# Editing a nanobody against a DUF3768 protein

The nanobody (VHH) covered a mixed surface on a bacterial DUF3768 domain-containing protein: a largely hydrophobic helix face, a short strand, and a loop leading into another helix.

Target: MTKRNTKLIAQQNDLFRQNYGDTNAQKETGIQGQYCITPGISEMPILEQFKITMAVRNFNNFNKDNDPYGEHDMGSFKHNAESIFWKIDCYDLNYEYGSEDPSDLSKTRRVLTVMCAHEY

Starting binder: QVQLQESGGGLVQAGGSLRLSCAASGRGVEIYSVAWFRQTPGKEREFVAAINMFIGTTLYADSVKGRLTISRGNAKNTVSLQMNVLKPDDTAVYYCAALILYGSIIQLYWGQGTQVTVSS

Here is the predicted structure of the unmutated complex.
């Protein structure tokens, strides 16, 4: 039984987020997954959507409300008048169930979702 | 599974032209919107141009208006950036970022970058 390695998970989550949308980074790091946005984001003007993803890449303001377990798997920030929320969910290789060990990259796929806070 | 690839970069003399291309691949993938960004060492990525693939609207940074044209490419799921009257200040790595429809899910990805070098 593998104990949960919170520090390694946080490092992997940080790399996945900091490389938002970068398919080459997925090959180099082995941290694979998908980068999704919700309708609230996709309905915004095109430039605002890309600015929001850049802000997600650069996010560093973790607090107890959005990072209660220290895994760096969620956060929020303001973009203009809108509250933006992002989260990383760790799944098995088929995106069907949660990963048994998020730090085991051979068994894990990540989904980072960016949304308006009211869509959460 | 989704791959986003830029091409068309290279070395060109000032006053010259280049055409960059951004292509998305993967079964069932459709580009919804594309933006081009550029980056010089030590600086943040700078917005260049964007296009909505469904309605055809475009947006340009003031620094490139009248010299660069973003358009749908000749092949499916491609976007072109025609770059005319190039200046040494246009030297950068150019990245495409795309909103991609995969089934009913909207995903956002960045390409790997293509180097454009403009000599005086």
């Amino acid at each position: 039984m593998t104990k949960r390695n919170t520090k390694l998970i946080a490092q992997q989550n940080d790399l996945f987020r900091q490389n938002y949308g970068d398919t080459n980074a997925q090959k180099e790091t082995g941290i694979q997954g998908q980068y999704c946005i919700t309708p609230g984001i996709s309905e915004m003007p095109i430039l605002e959507q890309f600015k929001i993803t850049m802000a997600v890449r650069n996010f560093n303001n973790f607090n107890k409300d959005n990072d209660p377990y220290g895994e760096h798997d969620m956060g929020s920030f303001k973009h203009n008048a809108e509250s933006i929320f992002w989260k990383i969910d760790c799944y098995d290789l088929n995106y069907e169930y949660g990963s048994e060990d998020p730090s085991d990259l051979s068994k894990t796929r990540r989904v980072l979702t960016v949304m308006c806070a009211h869509e959460y | 599974q989704v791959q986003l690839q830029e091409s068309g970069g290279g070395l060109v003399q000032a006053g010259g032209s280049l055409r960059l291309s951004c292509a998305a691949s993967g079964r069932g993938v459709e580009i919804y919107s594309v933006a081009w960004f550029r980056q010089t060492p030590g600086k943040e990525r700078e917005f260049v141009a964007a296009i909505n693939m469904f309605i055809g609207t475009t947006l340009y940074a003031d620094s490139v208006k009248g010299r660069l044209t973003i358009s749908r490419g000749n092949a499916k799921n491609t976007v072109s950036l025609q770059m005319n009257v190039l200046k040494p200040d246009d030297t950068a790595v150019y990245y495409c970022a795309a909103l991609i429809l995969y089934g009913s899910i909207i995903q956002l990805y960045w390409g790997q970058g293509t180097q454009v070098t403009v000599s005086s």

The helix face, target I46 to R57, met the binder's CDRs and framework. Target Q34 to I37 formed the strand and Y20 to D22 the loop, both beside CDR3. Numbering is sequential along each chain and follows no antibody scheme.

All structures were modelled, and every verdict on binding is a prediction from the modelled interface, with nothing measured. Each step started from the template, meaning the best design up to then.

## Step 1: L108->D

Binder L108, in CDR3, lay against target Y20, F50 and T53 and made a backbone hydrogen bond with target Y35. The L108->D variant looked like a worse binder than the template in the prediction, and was dropped.

The model could not place it reliably. A carboxylate among aromatic rings probably gives up water without finding a compensating partner.

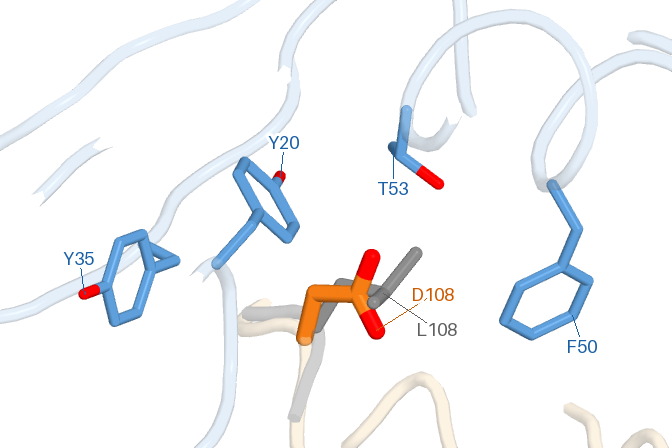
L108->D near target Y20, Y35, F50 and T53, with the old side chain gray, the new one orange and target residues blue. Only one of the repeated predictions is pictured each time, with dashes for its possible hydrogen bonds; the text goes by what most predictions agree on, which may be fewer bonds.

## Step 2: A35->G

Binder A35, in CDR1, touched target F50. Under A35->G, the interface was predicted to weaken, so alanine stayed.

No dependable pose emerged. Glycine removes the methyl group that met the ring and may also loosen the binder's backbone.

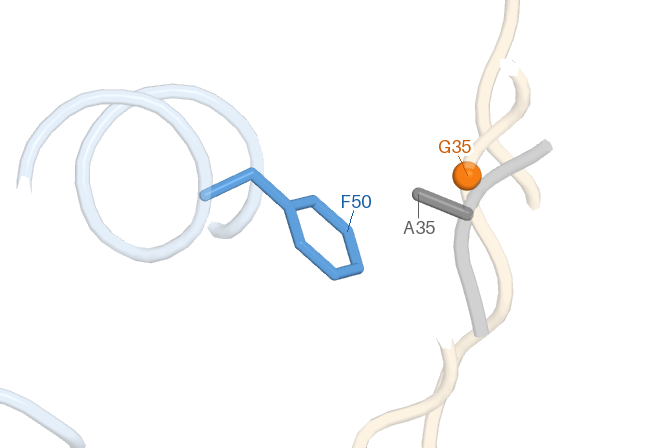
A35->G beside target F50.

## Step 3: Y109->R

Binder Y109, in CDR3, rested against target G21 and T23. With Y109->R, the binder was expected to bind worse, and the template stood.

Its position on the target became uncertain. A long, charged side chain may be a poor match for these small, neutral residues.

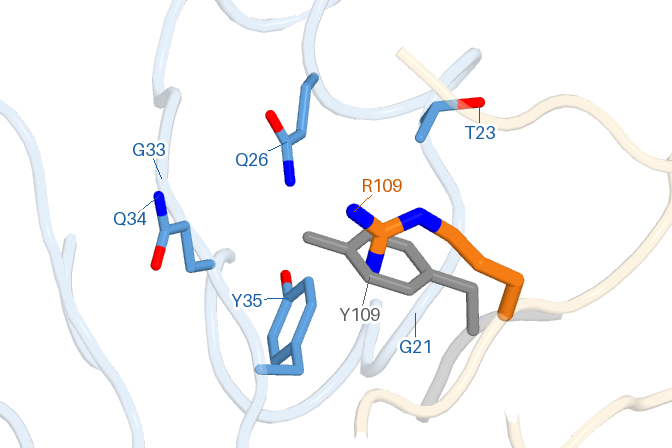
Y109->R near target G21, T23, Q26 and Y35.

## Step 4: Y109->K

Lysine replaced the same tyrosine beside target G21 and T23. Y109->K yielded a binder predicted to grip less firmly than the template, and it was discarded.

Again the model settled on no clear arrangement. Together with step 3, this suggested that positive charge was unwelcome here.

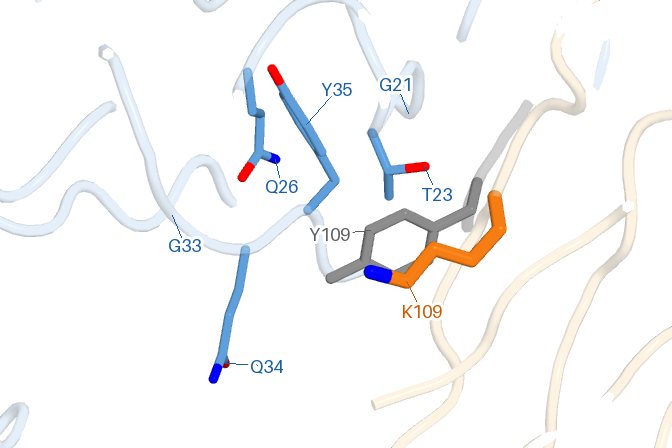
Y109->K near target G21, T23, Q26 and Y35.

## Step 5: A35->F and L59->W

Binder A35 touched target F50, and binder L59, in CDR2, touched target L47. The double variant looked like a worse binder in the model, and neither edit was kept.

It had no trustworthy pose. The large rings may have crowded the helix face, although neither could be blamed individually.

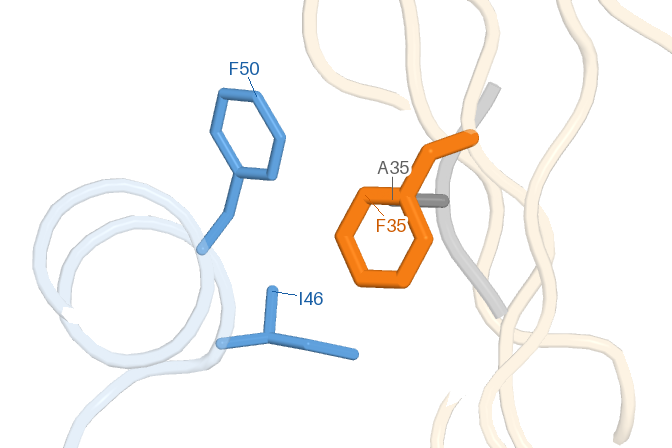
A35->F beside target I46 and F50.

## Step 6: I106->H

Binder I106, in CDR3, contacted target I37 through both packing and a backbone hydrogen bond. Under I106->H, the computed interface became stronger, and this variant became the template.

The binder shifted. H106 hydrogen-bonded to target Y20 and Q49, lay against Y20 and I37, and paired its backbone with target Y35. Binder F37, L59 and L99 gained target M54, K51 and I46, respectively, while binder F47 lost target L47, Q107 lost its bond to target Q34, and L108 left target Y20. Histidine can both pack and hydrogen-bond, which plausibly suited this partly polar spot, though the shift may also have contributed.

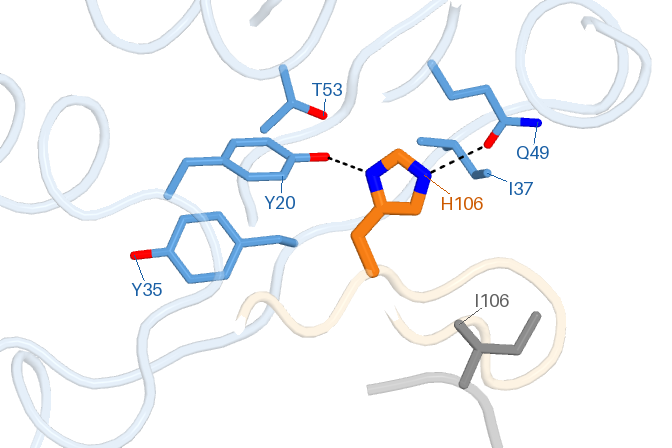
I106->H near target Y20, Y35, I37 and Q49, with the old binder laid onto the new pose.

## Step 7: L108->F and Y109->L

Binder L108 now touched target G21 and F50, with a backbone bond to G21, while binder Y109 only grazed target T23. With both edits, binding was predicted to worsen, so the template remained.

In another shifted pose, F108 met target Y20, F50 and T53, and L109 brushed G21 and T23. Binder F37, L59 and L99 lost target M54, K51 and F50, respectively, although binder F47 regained target L47. The larger ring might have displaced the binder from the helix, but the pair did not isolate a cause.

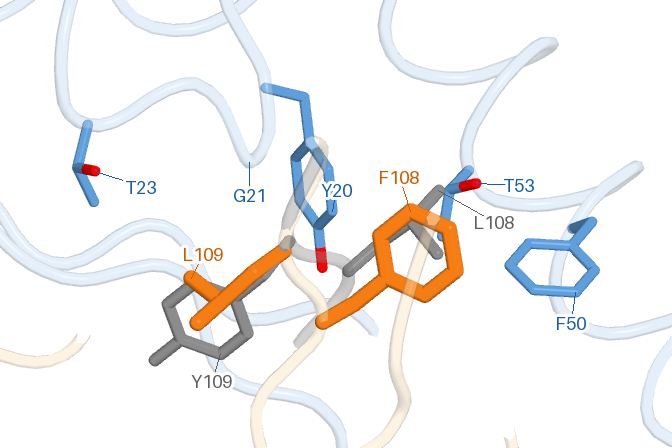
L108->F and Y109->L near target Y20, G21, T23, F50 and T53, with the old binder laid onto the new pose.

## Step 8: L99->T and Y109->L

Binder L99, in CDR3, lay across target I46, Q49 and F50, and binder Y109 still skimmed target T23. The edits yielded a binder expected to grip more firmly, and both entered the template.

The pose moved again. T99 touched only target F50, and L109 settled against target G21. Binder F37 and F47 gained target L47, and H106 formed a backbone bond with target I37. Binder L59 lost target L47 and K51, and L101 lost target I46. Smaller side chains may have let CDR3 seat better, but the credit belonged to the pair.

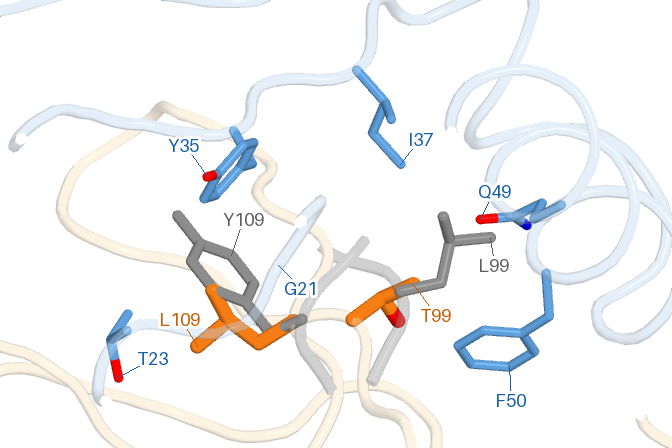
L99->T and Y109->L near target G21, T23, Q49 and F50, with the old binder laid onto the new pose.

## Step 9: S33->N

Binder S33, in CDR1, touched target I46. The S33->N variant looked like a better binder in the prediction and became the template.

N33 still touched I46, and binder H106 lost contact with target S42. Asparagine may have filled the space better while staying polar, but the contacts did not explain the gain.

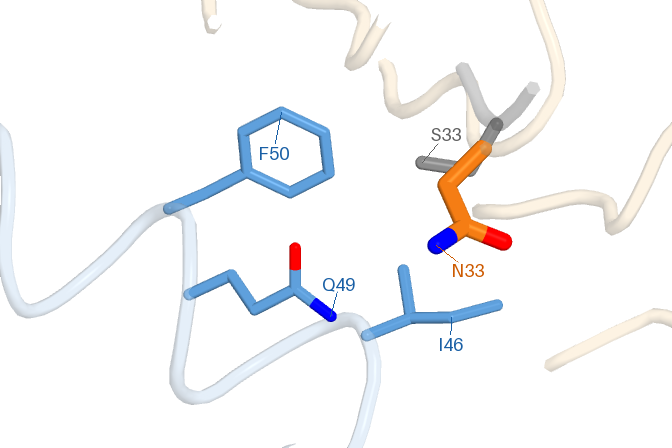
S33->N near target I46, Q49 and F50.

## Step 10: L108->F

Binder L108 now nestled among target Y20, I37, Q49, F50 and T53, with its backbone bonded to target Y35. Under L108->F alone, the modelled interface weakened, and leucine stayed.

F108 kept the backbone bond but lost target I37 and F50. Binder F37 lost target M54, T99 lost target F50, and W110 lost a hydrogen bond to target T53, while H106 gained a bond to target S42. The rigid ring probably fitted this hollow less well than leucine and disturbed nearby packing.

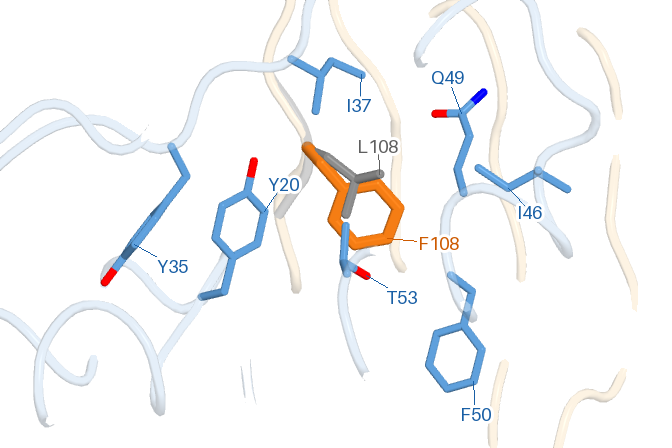
L108->F among target Y20, I37, Q49, F50 and T53.

## Step 11: E30->H

Binder E30, in CDR1, had no persistent contact with the target. With E30->H, the binder was predicted to bind worse, and the edit was set aside.

H30 also made no lasting contact. Binder Q1 gained a hydrogen bond to target Q26 and H106 touched target S42, neither of which explained the decline.

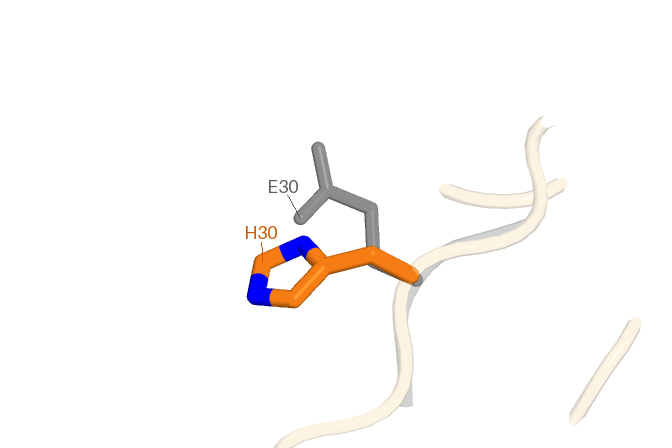
E30->H, with no target residue close enough to be drawn.

## Step 12: I105->V and L108->F

Binder I105, in CDR3, grazed target C36, and L108 occupied its hollow beside target Y20 and F50. These edits yielded a binder with a looser predicted grip, and the template held.

V105 contacted C36 more fully, and binder T99 hydrogen-bonded to target Q49. F108 reached target I46 but lost F50, as did binder A35, and binder F37 and R45 both lost target M54. The resemblance to step 10 pointed toward phenylalanine, leaving valine's own effect unknown.

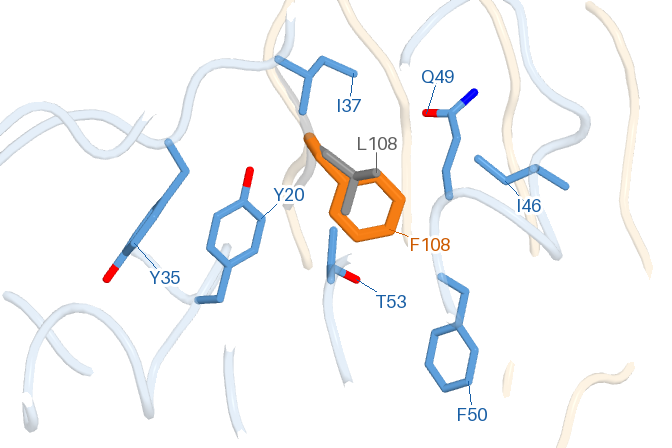
L108->F near target Y20, I37, I46, Q49 and F50.

## Step 13: T99->S

Binder T99 rested against target F50. The T99->S variant looked like a worse binder in the model, so threonine stayed.

S99 only brushed target I46 and F50. Binder L108 lost target Y20, while I105 and Q107 gained target C36. Threonine's methyl group probably supplied packing that serine could not.

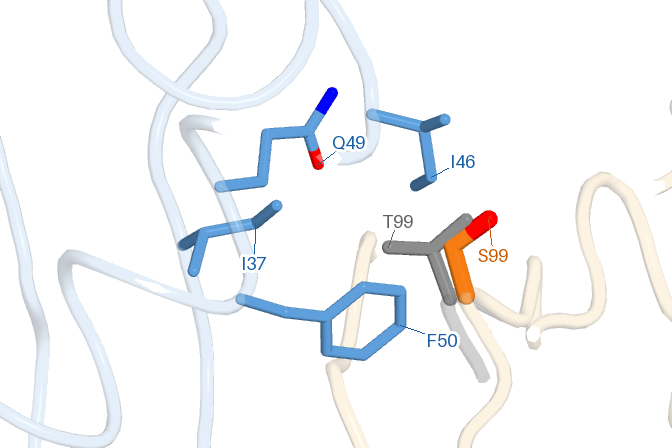
T99->S near target I46, Q49 and F50.

## Step 14: Y32->K and L108->F

Binder Y32, in CDR1, lightly touched target I37 and S42, and L108 filled its usual hollow. Under the two edits, the interface was expected to weaken, and neither was carried forward.

K32 had no stable contact. F108 retained target F50 but lost I37, binder A35 lost target F50, and binder F37 and R45 again left target M54. This fitted the earlier disruption by phenylalanine, though lysine may have added to it.

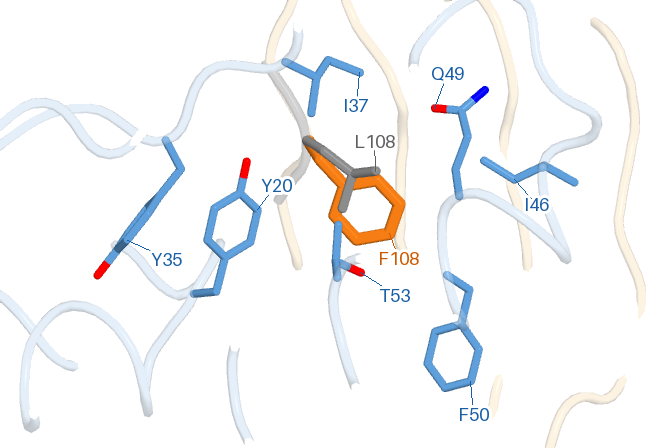
L108->F near target Y20, I37, Q49, F50 and T53.

## Step 15: I51->W

Binder I51, in CDR2, made only glancing contact with target I46. With I51->W, predicted binding became far worse, and isoleucine stayed.

W51 still just grazed I46. Binder F37 and R45 lost target M54, while Q3 gained target T23. This position usually points into a nanobody's core, so tryptophan may have distorted the binding face from behind.

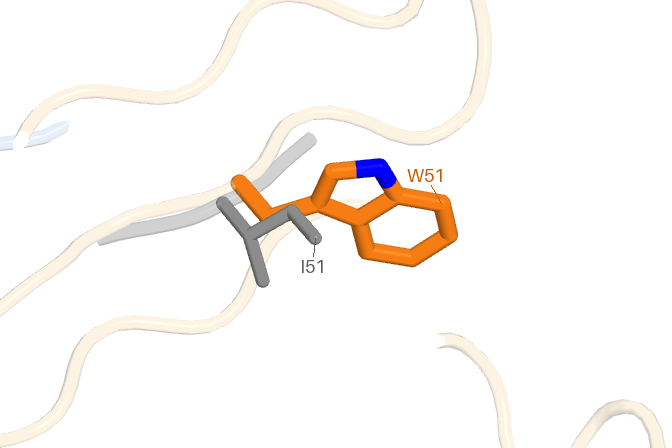
I51->W, with no target residue close enough to be drawn.

## Step 16: N33->L

Binder N33 lay against target I46. N33->L yielded a binder predicted to grip far less firmly, and it was dropped.

L33 still touched I46, and binder W110 lost its packing against target G21. That hardly accounted for so large a drop. Since serine and leucine both fared worse than asparagine, size and polarity may both have mattered.

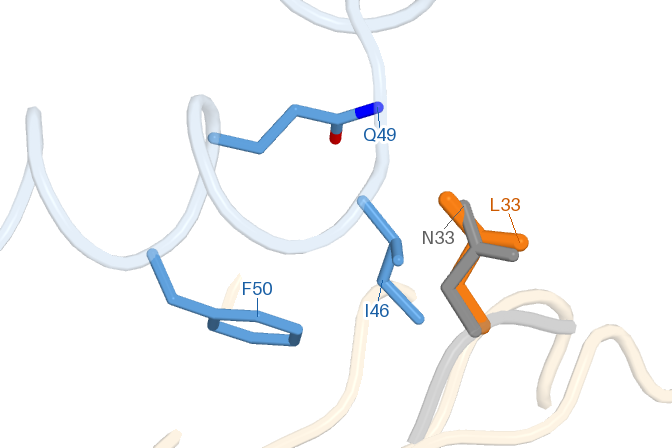
N33->L near target I46, Q49 and F50.

## The final design

The best design was the template from step 9, carrying S33->N, L99->T, I106->H and Y109->L. It was predicted to bind far better than the start, with moderate confidence in the modelled interface.

Final binder: QVQLQESGGGLVQAGGSLRLSCAASGRGVEIYNVAWFRQTPGKEREFVAAINMFIGTTLYADSVKGRLTISRGNAKNTVSLQMNVLKPDDTAVYYCAATILYGSIHQLLWGQGTQVTVSS

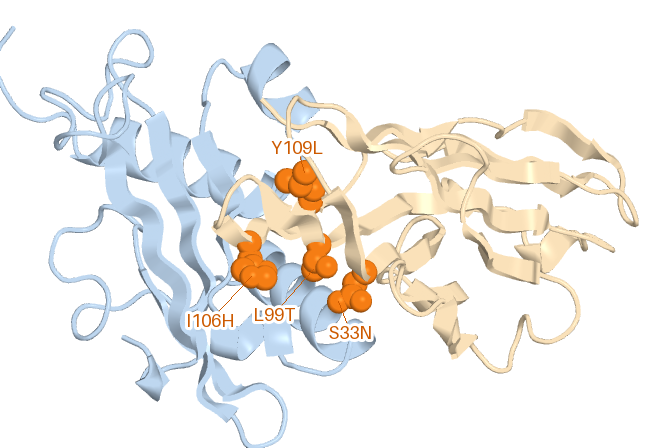
The final complex, with the target pale blue, the binder pale orange and side chains that differ from the start as orange spheres.

## What this target wants from a binder

The predictions favored close, mostly hydrophobic packing around target F50, supplied by binder A35, F37, A97, T99, L108 and W110. Binder F37 also reached target L47 and M54, and its M54 contact vanished in several weaker variants. Backbone hydrogen bonds anchored binder H106 to target I37, L108 to target Y35, and W110 to target G21.

At binder position 108, the models preferred leucine's branched, nonpolar shape to aspartate or phenylalanine. They favored small alanine over glycine at 35, threonine with its methyl over serine at 99, and polar asparagine over serine or leucine at 33. Histidine was preferred to isoleucine at 106, although its side-chain hydrogen bonds did not persist in the final model. Neutral leucine at 109 helped only as part of a pair with T99.

The changes to avoid, by these predictions, were positive charge at binder 109, large rings at 35 and 59 together, histidine at 30, and above all tryptophan at 51 or leucine at 33. Added hydrophobic bulk was not rewarded, even against this hydrophobic helix.